The binder covered a patch of β-sheet and part of a neighbouring helix on a dodecin domain-containing protein from Nitrososphaera. That surface mixed aliphatic side chains with charged and polar ones. The binder was a nanobody, and all three of its CDR loops reached the target.

Target sequence: MVFKYIDILGESTKSFEDAVQNAITETAKTVKDIRTAEVMKMNAIVNSDKIVEYQAVVRVAFRVRRKEG

Starting nanobody: EVQLLESGGGLVQPGGSLRLSCAASGFNFDVYAMSWVRQAPGKGPEWVSGINTSGDLIYYADSVQGRFTISRDNSKNTLYLQMNSLRAEDTAVYYCARSKYFSPEYFYNLDYFDSRGQGTLVTVSS

A model of the two together, with the target as the first chain:
Amino acid sequence: MVFKYIDILGESTKSFEDAVQNAITETAKTVKDIRTAEVMKMNAIVNSDKIVEYQAVVRVAFRVRRKEG
Amino acid sequence: EVQLLESGGGLVQPGGSLRLSCAASGFNFDVYAMSWVRQAPGKGPEWVSGINTSGDLIYYADSVQGRFTISRDNSKNTLYLQMNSLRAEDTAVYYCARSKYFSPEYFYNLDYFDSRGQGTLVTVSS
Repeated sequence: MVFKYIDILGESTKSFEDAVQNAITETAKTVKDIRTAEVMKMNAIVNSDKIVEYQAVVRVAFRVRRKEG
Repeated sequence: EVQLLESGGGLVQPGGSLRLSCAASGFNFDVYAMSWVRQAPGKGPEWVSGINTSGDLIYYADSVQGRFTISRDNSKNTLYLQMNSLRAEDTAVYYCARSKYFSPEYFYNLDYFDSRGQGTLVTVSS
């Protein structure tokens, strides 16, 4: 078993937690067996003193089968 | 509005050097992975190099490894490509491209890049 990593930007209008979940959900469309998600950076877009968008850069780790059992 | 504006291209002799710049605006530059993609006349686009959001992970296409250096300055919203030991086969329009994804397994799928600039022409000729 080996791990591979994808860095992905997750976005949400609701919360940082939802932004991270959206990154995981999007990654799941292309890879299987996601094991961890490390949040590398959080950022909020602000307009008129209100947060209008939450952004999270997420490093997603997933397992891949090694050839040879 | 997302804008990526490449500059620094020109005519250079083989063995020469150029430094390309890409000014980004209209989005939060430091949460996007960035790449250089080039397109030679009459050819399809080819990924050249990529850099993650913080600059601590960098990849190069085999054809440019050891000759090109990608970097970014997030405080200036700018991506760079230092090109050394240029060859005729490096002649192309060079595009700055952004992506929400950064993974070596996906660099050959150029649909992964959601924006690019107008490009800057690099011509390597005697």

Every structure and binding effect described here was computed, and none was measured. Numbering runs sequentially along each chain and follows no antibody scheme. At each step, a script made an edit to the incumbent, the best design up to that point.

## Step 1: F102H

F102H put histidine at a CDR3 position whose backbone hydrogen-bonded to the backbone of target D7. In the model, the edit appeared to leave the nanobody worse at binding, and it was dropped.

The variant could not be placed reliably on the target. Histidine has the same backbone groups as phenylalanine, so the side chain presumably mattered in some way that the hydrogen bond did not reveal.

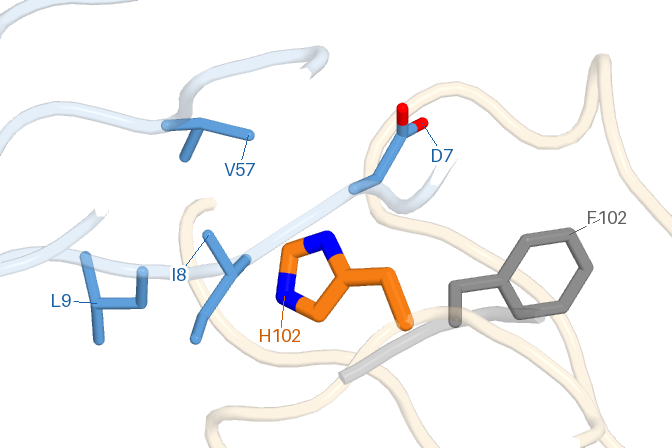
F102H is shown with the old side chain in gray, the new one in orange, and target D7, I8, L9 and V57 in blue. Here and below, any dashes link polar atoms that lie close in one sampled model; the description keeps to bonds found in a majority of the models.

## Step 2: K100R

K100R exchanged one positive side chain for another in CDR3. The lysine had paired its backbone with that of target L9, rested against that leucine and formed a salt bridge with target E11. Modelling suggested that the binder retained about the same affinity, so the incumbent stayed.

Arginine reproduced these interactions, which implied that either long, basic side chain could serve here.

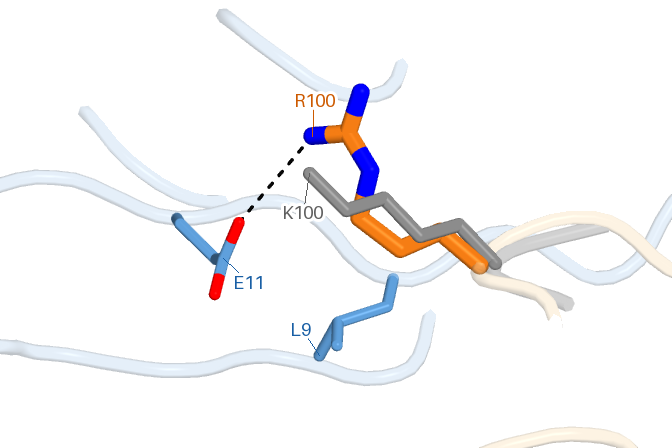
K100R is shown beside target L9 and E11.

## Step 3: Y106D

Consider Y106D, which replaced a CDR3 tyrosine lying against target I6 in the sheet and T30 in the helix. It hurt predicted binding and was discarded.

The aspartate found no lasting partner, although binder D30 gained packing against target K41. A short, charged side chain was probably a poor substitute for a ring that could cover nonpolar surface.

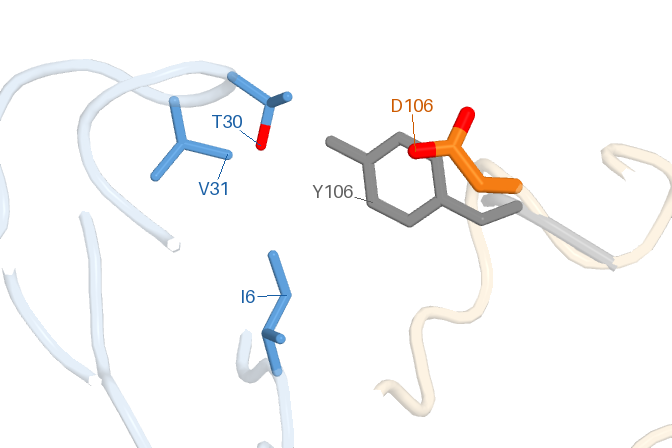
Y106D is shown with target I6, T30 and V31.

## Step 4: F102N

F102N placed a small amide side chain on the CDR3 residue that paired with the backbone of target D7. It left the nanobody a weaker binder in the prediction, and phenylalanine stayed.

No dependable bound arrangement emerged. Like histidine, asparagine is smaller and more polar than phenylalanine, and either difference could have mattered.

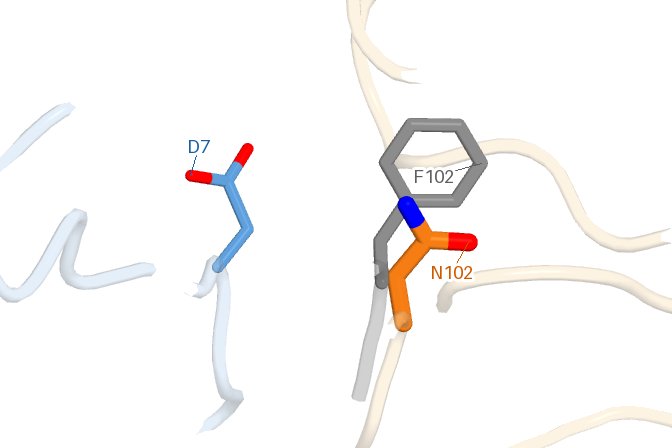
F102N is shown next to target D7.

## Step 5: F102L

F102L kept the same position hydrophobic but removed the ring beside the backbone bond to target D7. The modelled binder appeared to hold the target less well, and the edit was set aside.

Its position on the target was uncertain. The outcome suggested that hydrophobic character alone was insufficient, and that size or shape also counted.

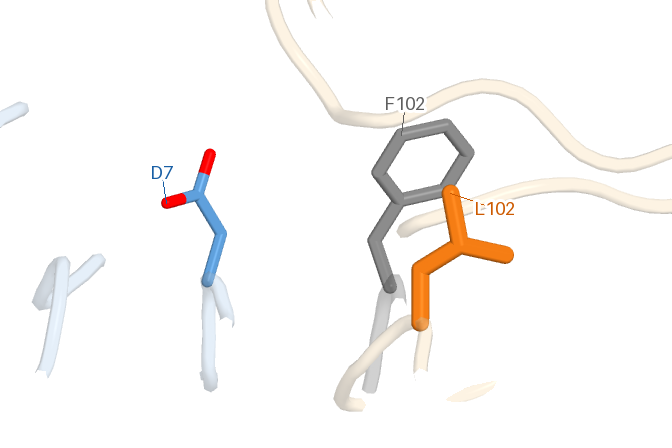
F102L is shown with target D7.

## Step 6: F102R

F102R introduced a positive charge where phenylalanine had made its backbone bond to the acidic target residue D7. Modelling suggested a large loss of affinity, and the incumbent was unchanged.

The complex was too uncertain to show whether any salt bridge formed. A flexible, charged side chain departs sharply from phenylalanine, and a nearby opposite charge evidently did not compensate.

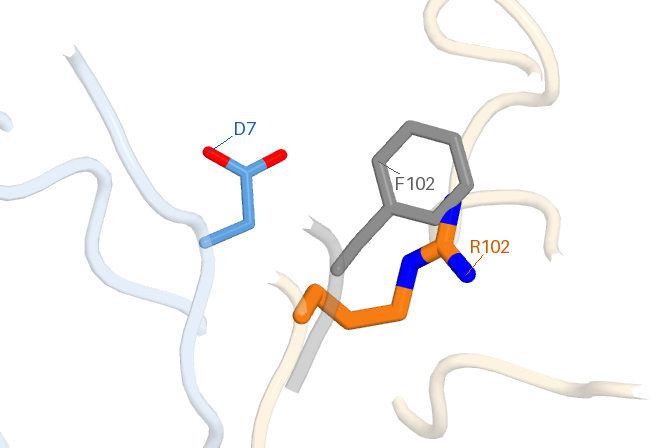
F102R is shown beside target D7.

## Step 7: Y32T

Take Y32T, in CDR1, where the tyrosine had leaned on target L9. The edit harmed computed binding and was not kept.

The model gave no trustworthy placement for this variant. Threonine, short and branched close to the backbone, may have been unable to reach the leucine that the ring had covered.

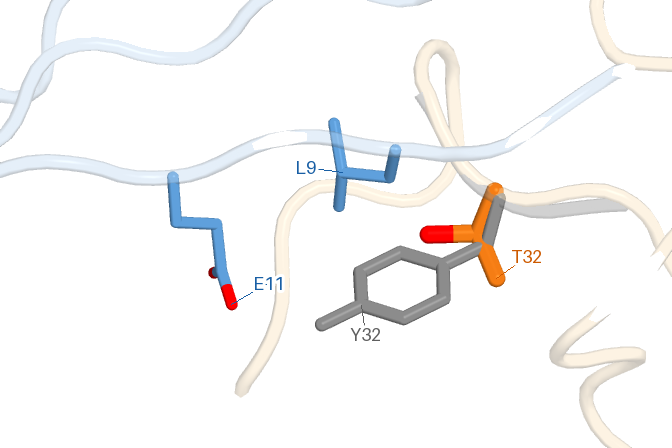
Y32T is shown with target L9 and E11.

## Step 8: D30L

D30L swapped a CDR1 aspartate, salt-bridged to target K41, for leucine. It made the nanobody a weaker predicted binder, so the aspartate remained.

Leucine only grazed K41. The likely cost was the charge pair, given up with almost no packing in return.

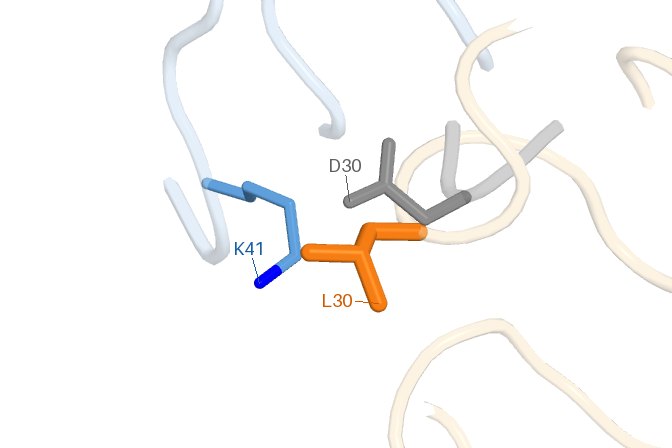
D30L is shown next to target K41.

## Step 9: Y101G

Y101G removed a CDR3 side chain that had packed against target I8 and E26 and hydrogen-bonded to the latter. In the model, binding appeared worse, and the edit was rejected.

No bound structure could be assigned with confidence. The tyrosine had spanned sheet and helix, which glycine cannot do, and added flexibility may also have unsettled the backbone bonds made by binder K100 and F102.

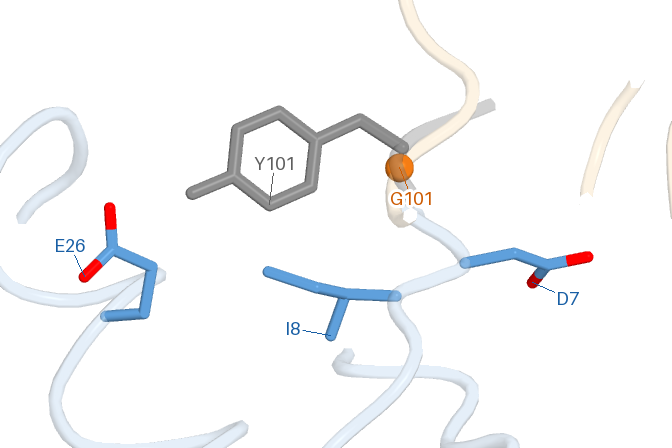
Y101G is shown with target D7, I8 and E26.

## Step 10: F102Y

F102Y added a hydroxyl to the ring of the CDR3 residue paired with the backbone of target D7. Modelling indicated that the binder lost affinity, and phenylalanine was again retained.

This variant also lacked a reliable placement. With histidine, asparagine, leucine, arginine and tyrosine all faring worse, the position seemed to favor a wholly nonpolar ring of phenylalanine's size. The contacts did not explain why.

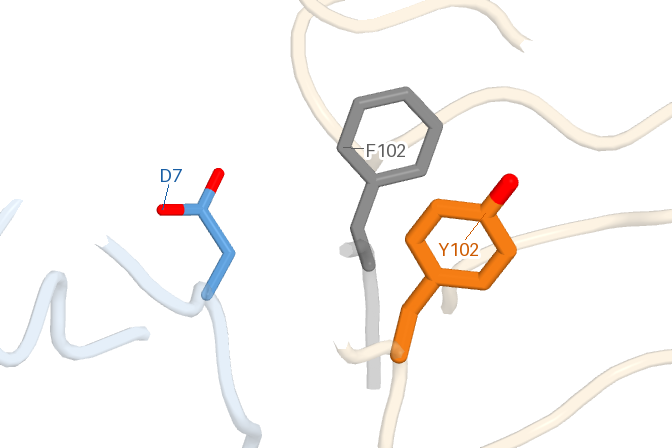
F102Y is shown beside target D7.

## Step 11: Y106N

Now consider Y106N, a neutral replacement for the CDR3 tyrosine that covered target I6 and T30. It hurt predicted binding, and the starting design remained the incumbent.

The new contacts could not be established. Since both asparagine and aspartate fell short, the missing ring was a likelier explanation than negative charge alone.

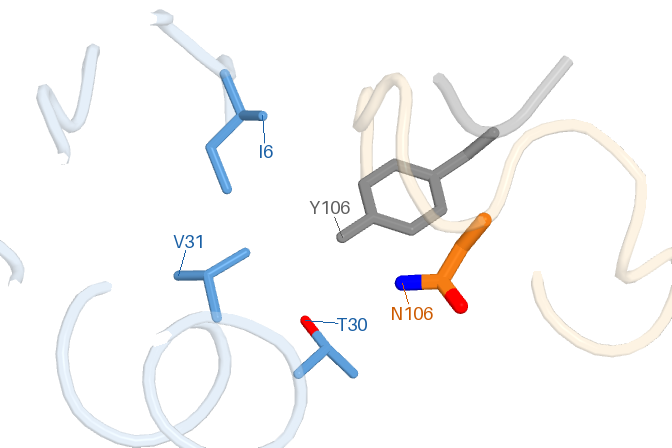
Y106N is shown with target I6, T30 and V31.

## Step 12: N28V

N28V replaced a CDR1 asparagine that had hydrogen-bonded to target Q55. The edit left the nanobody a stronger binder in the prediction, and this variant became the incumbent.

Valine lightly brushed target N43, I45 and Q55, while binder D30 gained packing against target K41. An exposed hydrogen bond often contributes little because water competes for it, so a small hydrophobic group may have suited this spot better. Such faint contacts explained the gain only in part.

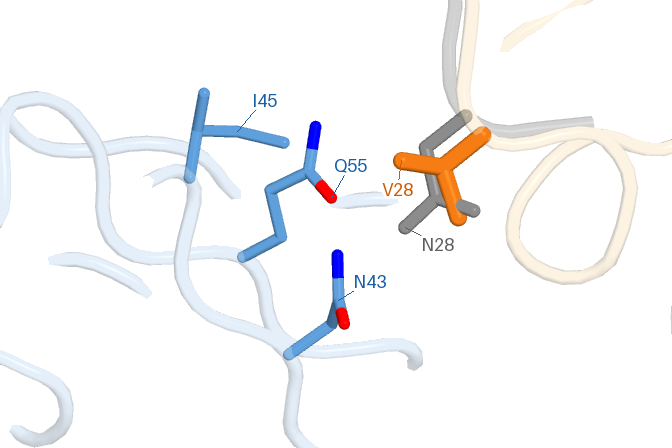
N28V is shown with target N43, I45 and Q55.

## Step 13: K100R

K100R was tried on the incumbent carrying N28V. Here the lysine packed against both target L9 and E11, alongside its backbone bond to the former and salt bridge to the latter. The modelled binder appeared about as good as before, and lysine was kept.

Arginine preserved everything except the packing against E11. As in step 2, the charge and backbone pairing seemed to matter more than the choice of basic residue.

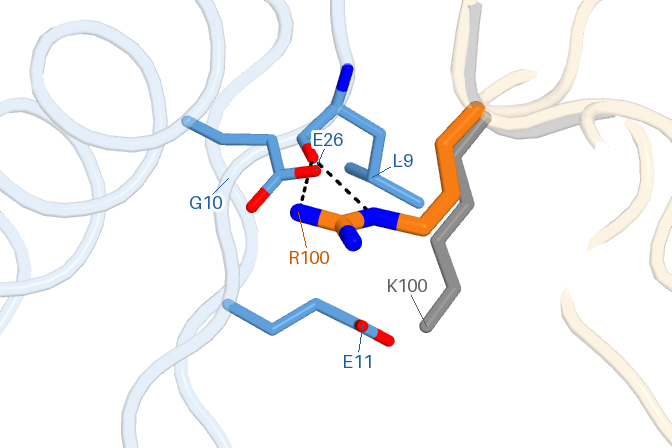
K100R is shown with target L9, G10, E11 and E26.

## Step 14: T53F

T53F enlarged a CDR2 residue that had touched only target V57. Modelling suggested a large gain in affinity, and N28V/T53F became the incumbent.

The ring kept the contact with V57 and extended to target M40 and K41. Methionine, valine and the hydrocarbon stem of lysine probably offered a nonpolar patch that threonine had been too small to cover. Elsewhere, binder V28 settled against target I45. The packing of binder D30 on target K41 was lost, as was a hydrogen bond that the previous incumbent had made from Y106 to target T30.

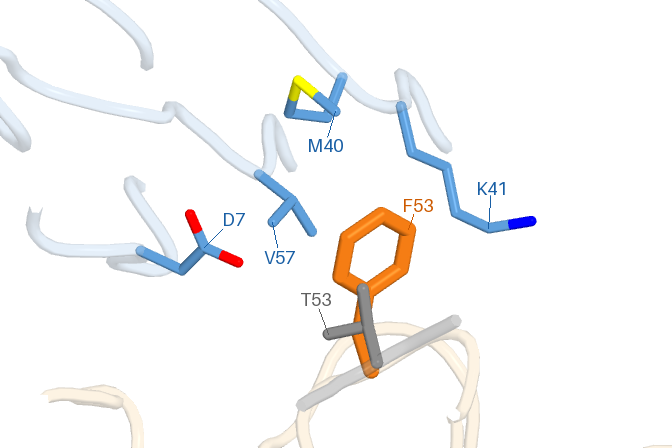
T53F is shown with target D7, M40, K41 and V57.

## Step 15: S103I

Take S103I, which put a branched hydrophobic side chain where a small CDR3 serine had sat against target I6. It severely hurt predicted binding, and N28V/T53F stayed the incumbent.

Isoleucine reached both target I6 and I8, and binder D56 gained a salt bridge with target R59. However, binder Y106 lost its packing on target I6, and binder V28 its packing on target I45. The extra bulk may have displaced the tyrosine and shifted the nanobody, so that local gains came at the expense of the wider fit.

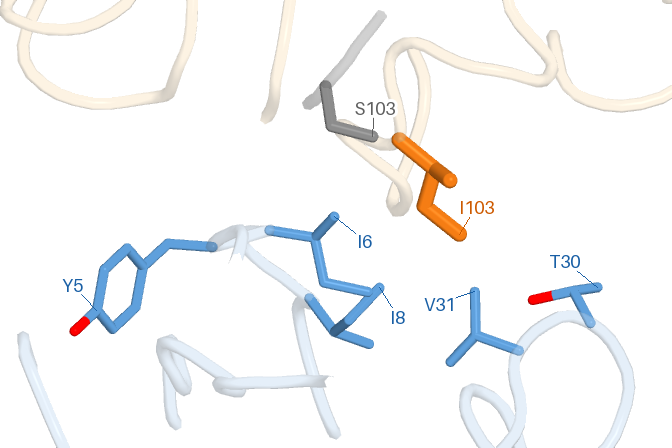
S103I is shown with target Y5, I6, I8, T30 and V31.

## Step 16: E105L

E105L replaced a CDR3 glutamate that had formed a salt bridge with target K4. It left the nanobody a stronger predicted binder and was carried forward.

Leucine lay against target I6 and F62. Binder F102 also gained packing against target D7, and binder Y106 recovered its hydrogen bond to target T30. The comparison with D30L was instructive: both edits traded a salt bridge for leucine, but only here did the leucine find nonpolar partners, which probably repaid the loss.

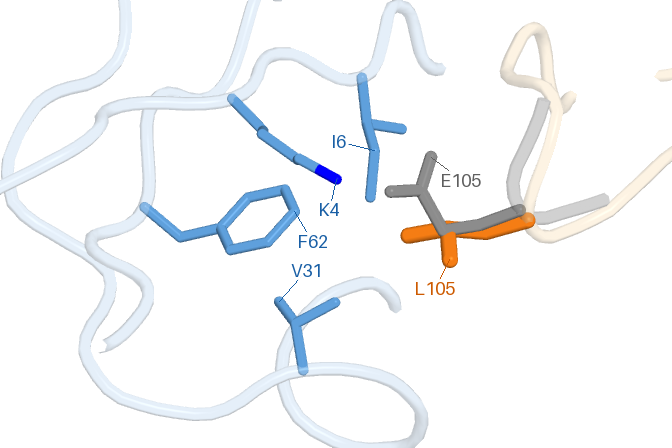
E105L is shown with target K4, I6, V31 and F62.

## The resulting design

The best design was N28V/T53F/E105L. It was predicted to bind far better than the starting nanobody, and its interface was modelled with confidence.

Final nanobody: EVQLLESGGGLVQPGGSLRLSCAASGFVFDVYAMSWVRQAPGKGPEWVSGINFSGDLIYYADSVQGRFTISRDNSKNTLYLQMNSLRAEDTAVYYCARSKYFSPLYFYNLDYFDSRGQGTLVTVSS

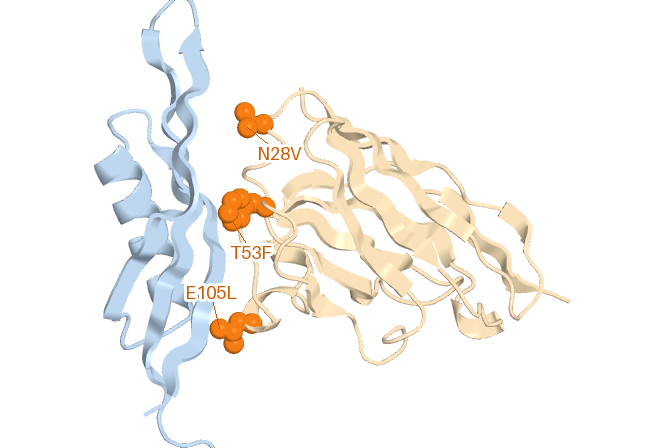
The whole final complex is shown with the target in pale blue, the binder in pale orange and the side chains changed by N28V/T53F/E105L as orange spheres.

## What the target favored

The predictions favored a binder whose CDR3 paired with the backbone of target L9 and D7 through positions 100 and 102. Binder position 100 accepted lysine or arginine opposite target E11, whereas position 102 preferred phenylalanine to every replacement tried. Binder tyrosines 32, 101 and 106 covered target L9, I8 and I6 respectively, and the latter two also reached the helix. Aspartate at binder position 30 supplied a partner for target K41. In the final model, binder V31 lay against target L9, K41 and V57, and binder N52 hydrogen-bonded to target D7, but neither position was varied.

Around that core, predicted affinity rose when hydrophobic side chains met nonpolar target surface. The largest gain came from phenylalanine at binder position 53, over target M40, K41 and V57. Valine at binder position 28, near target I45, and leucine at 105, against target I6 and F62, also helped.

The predictions argued against shrinking the interface tyrosines, replacing binder F102 (above all with arginine), enlarging binder S103 to isoleucine, and giving up a salt bridge where the new side chain had little to rest on.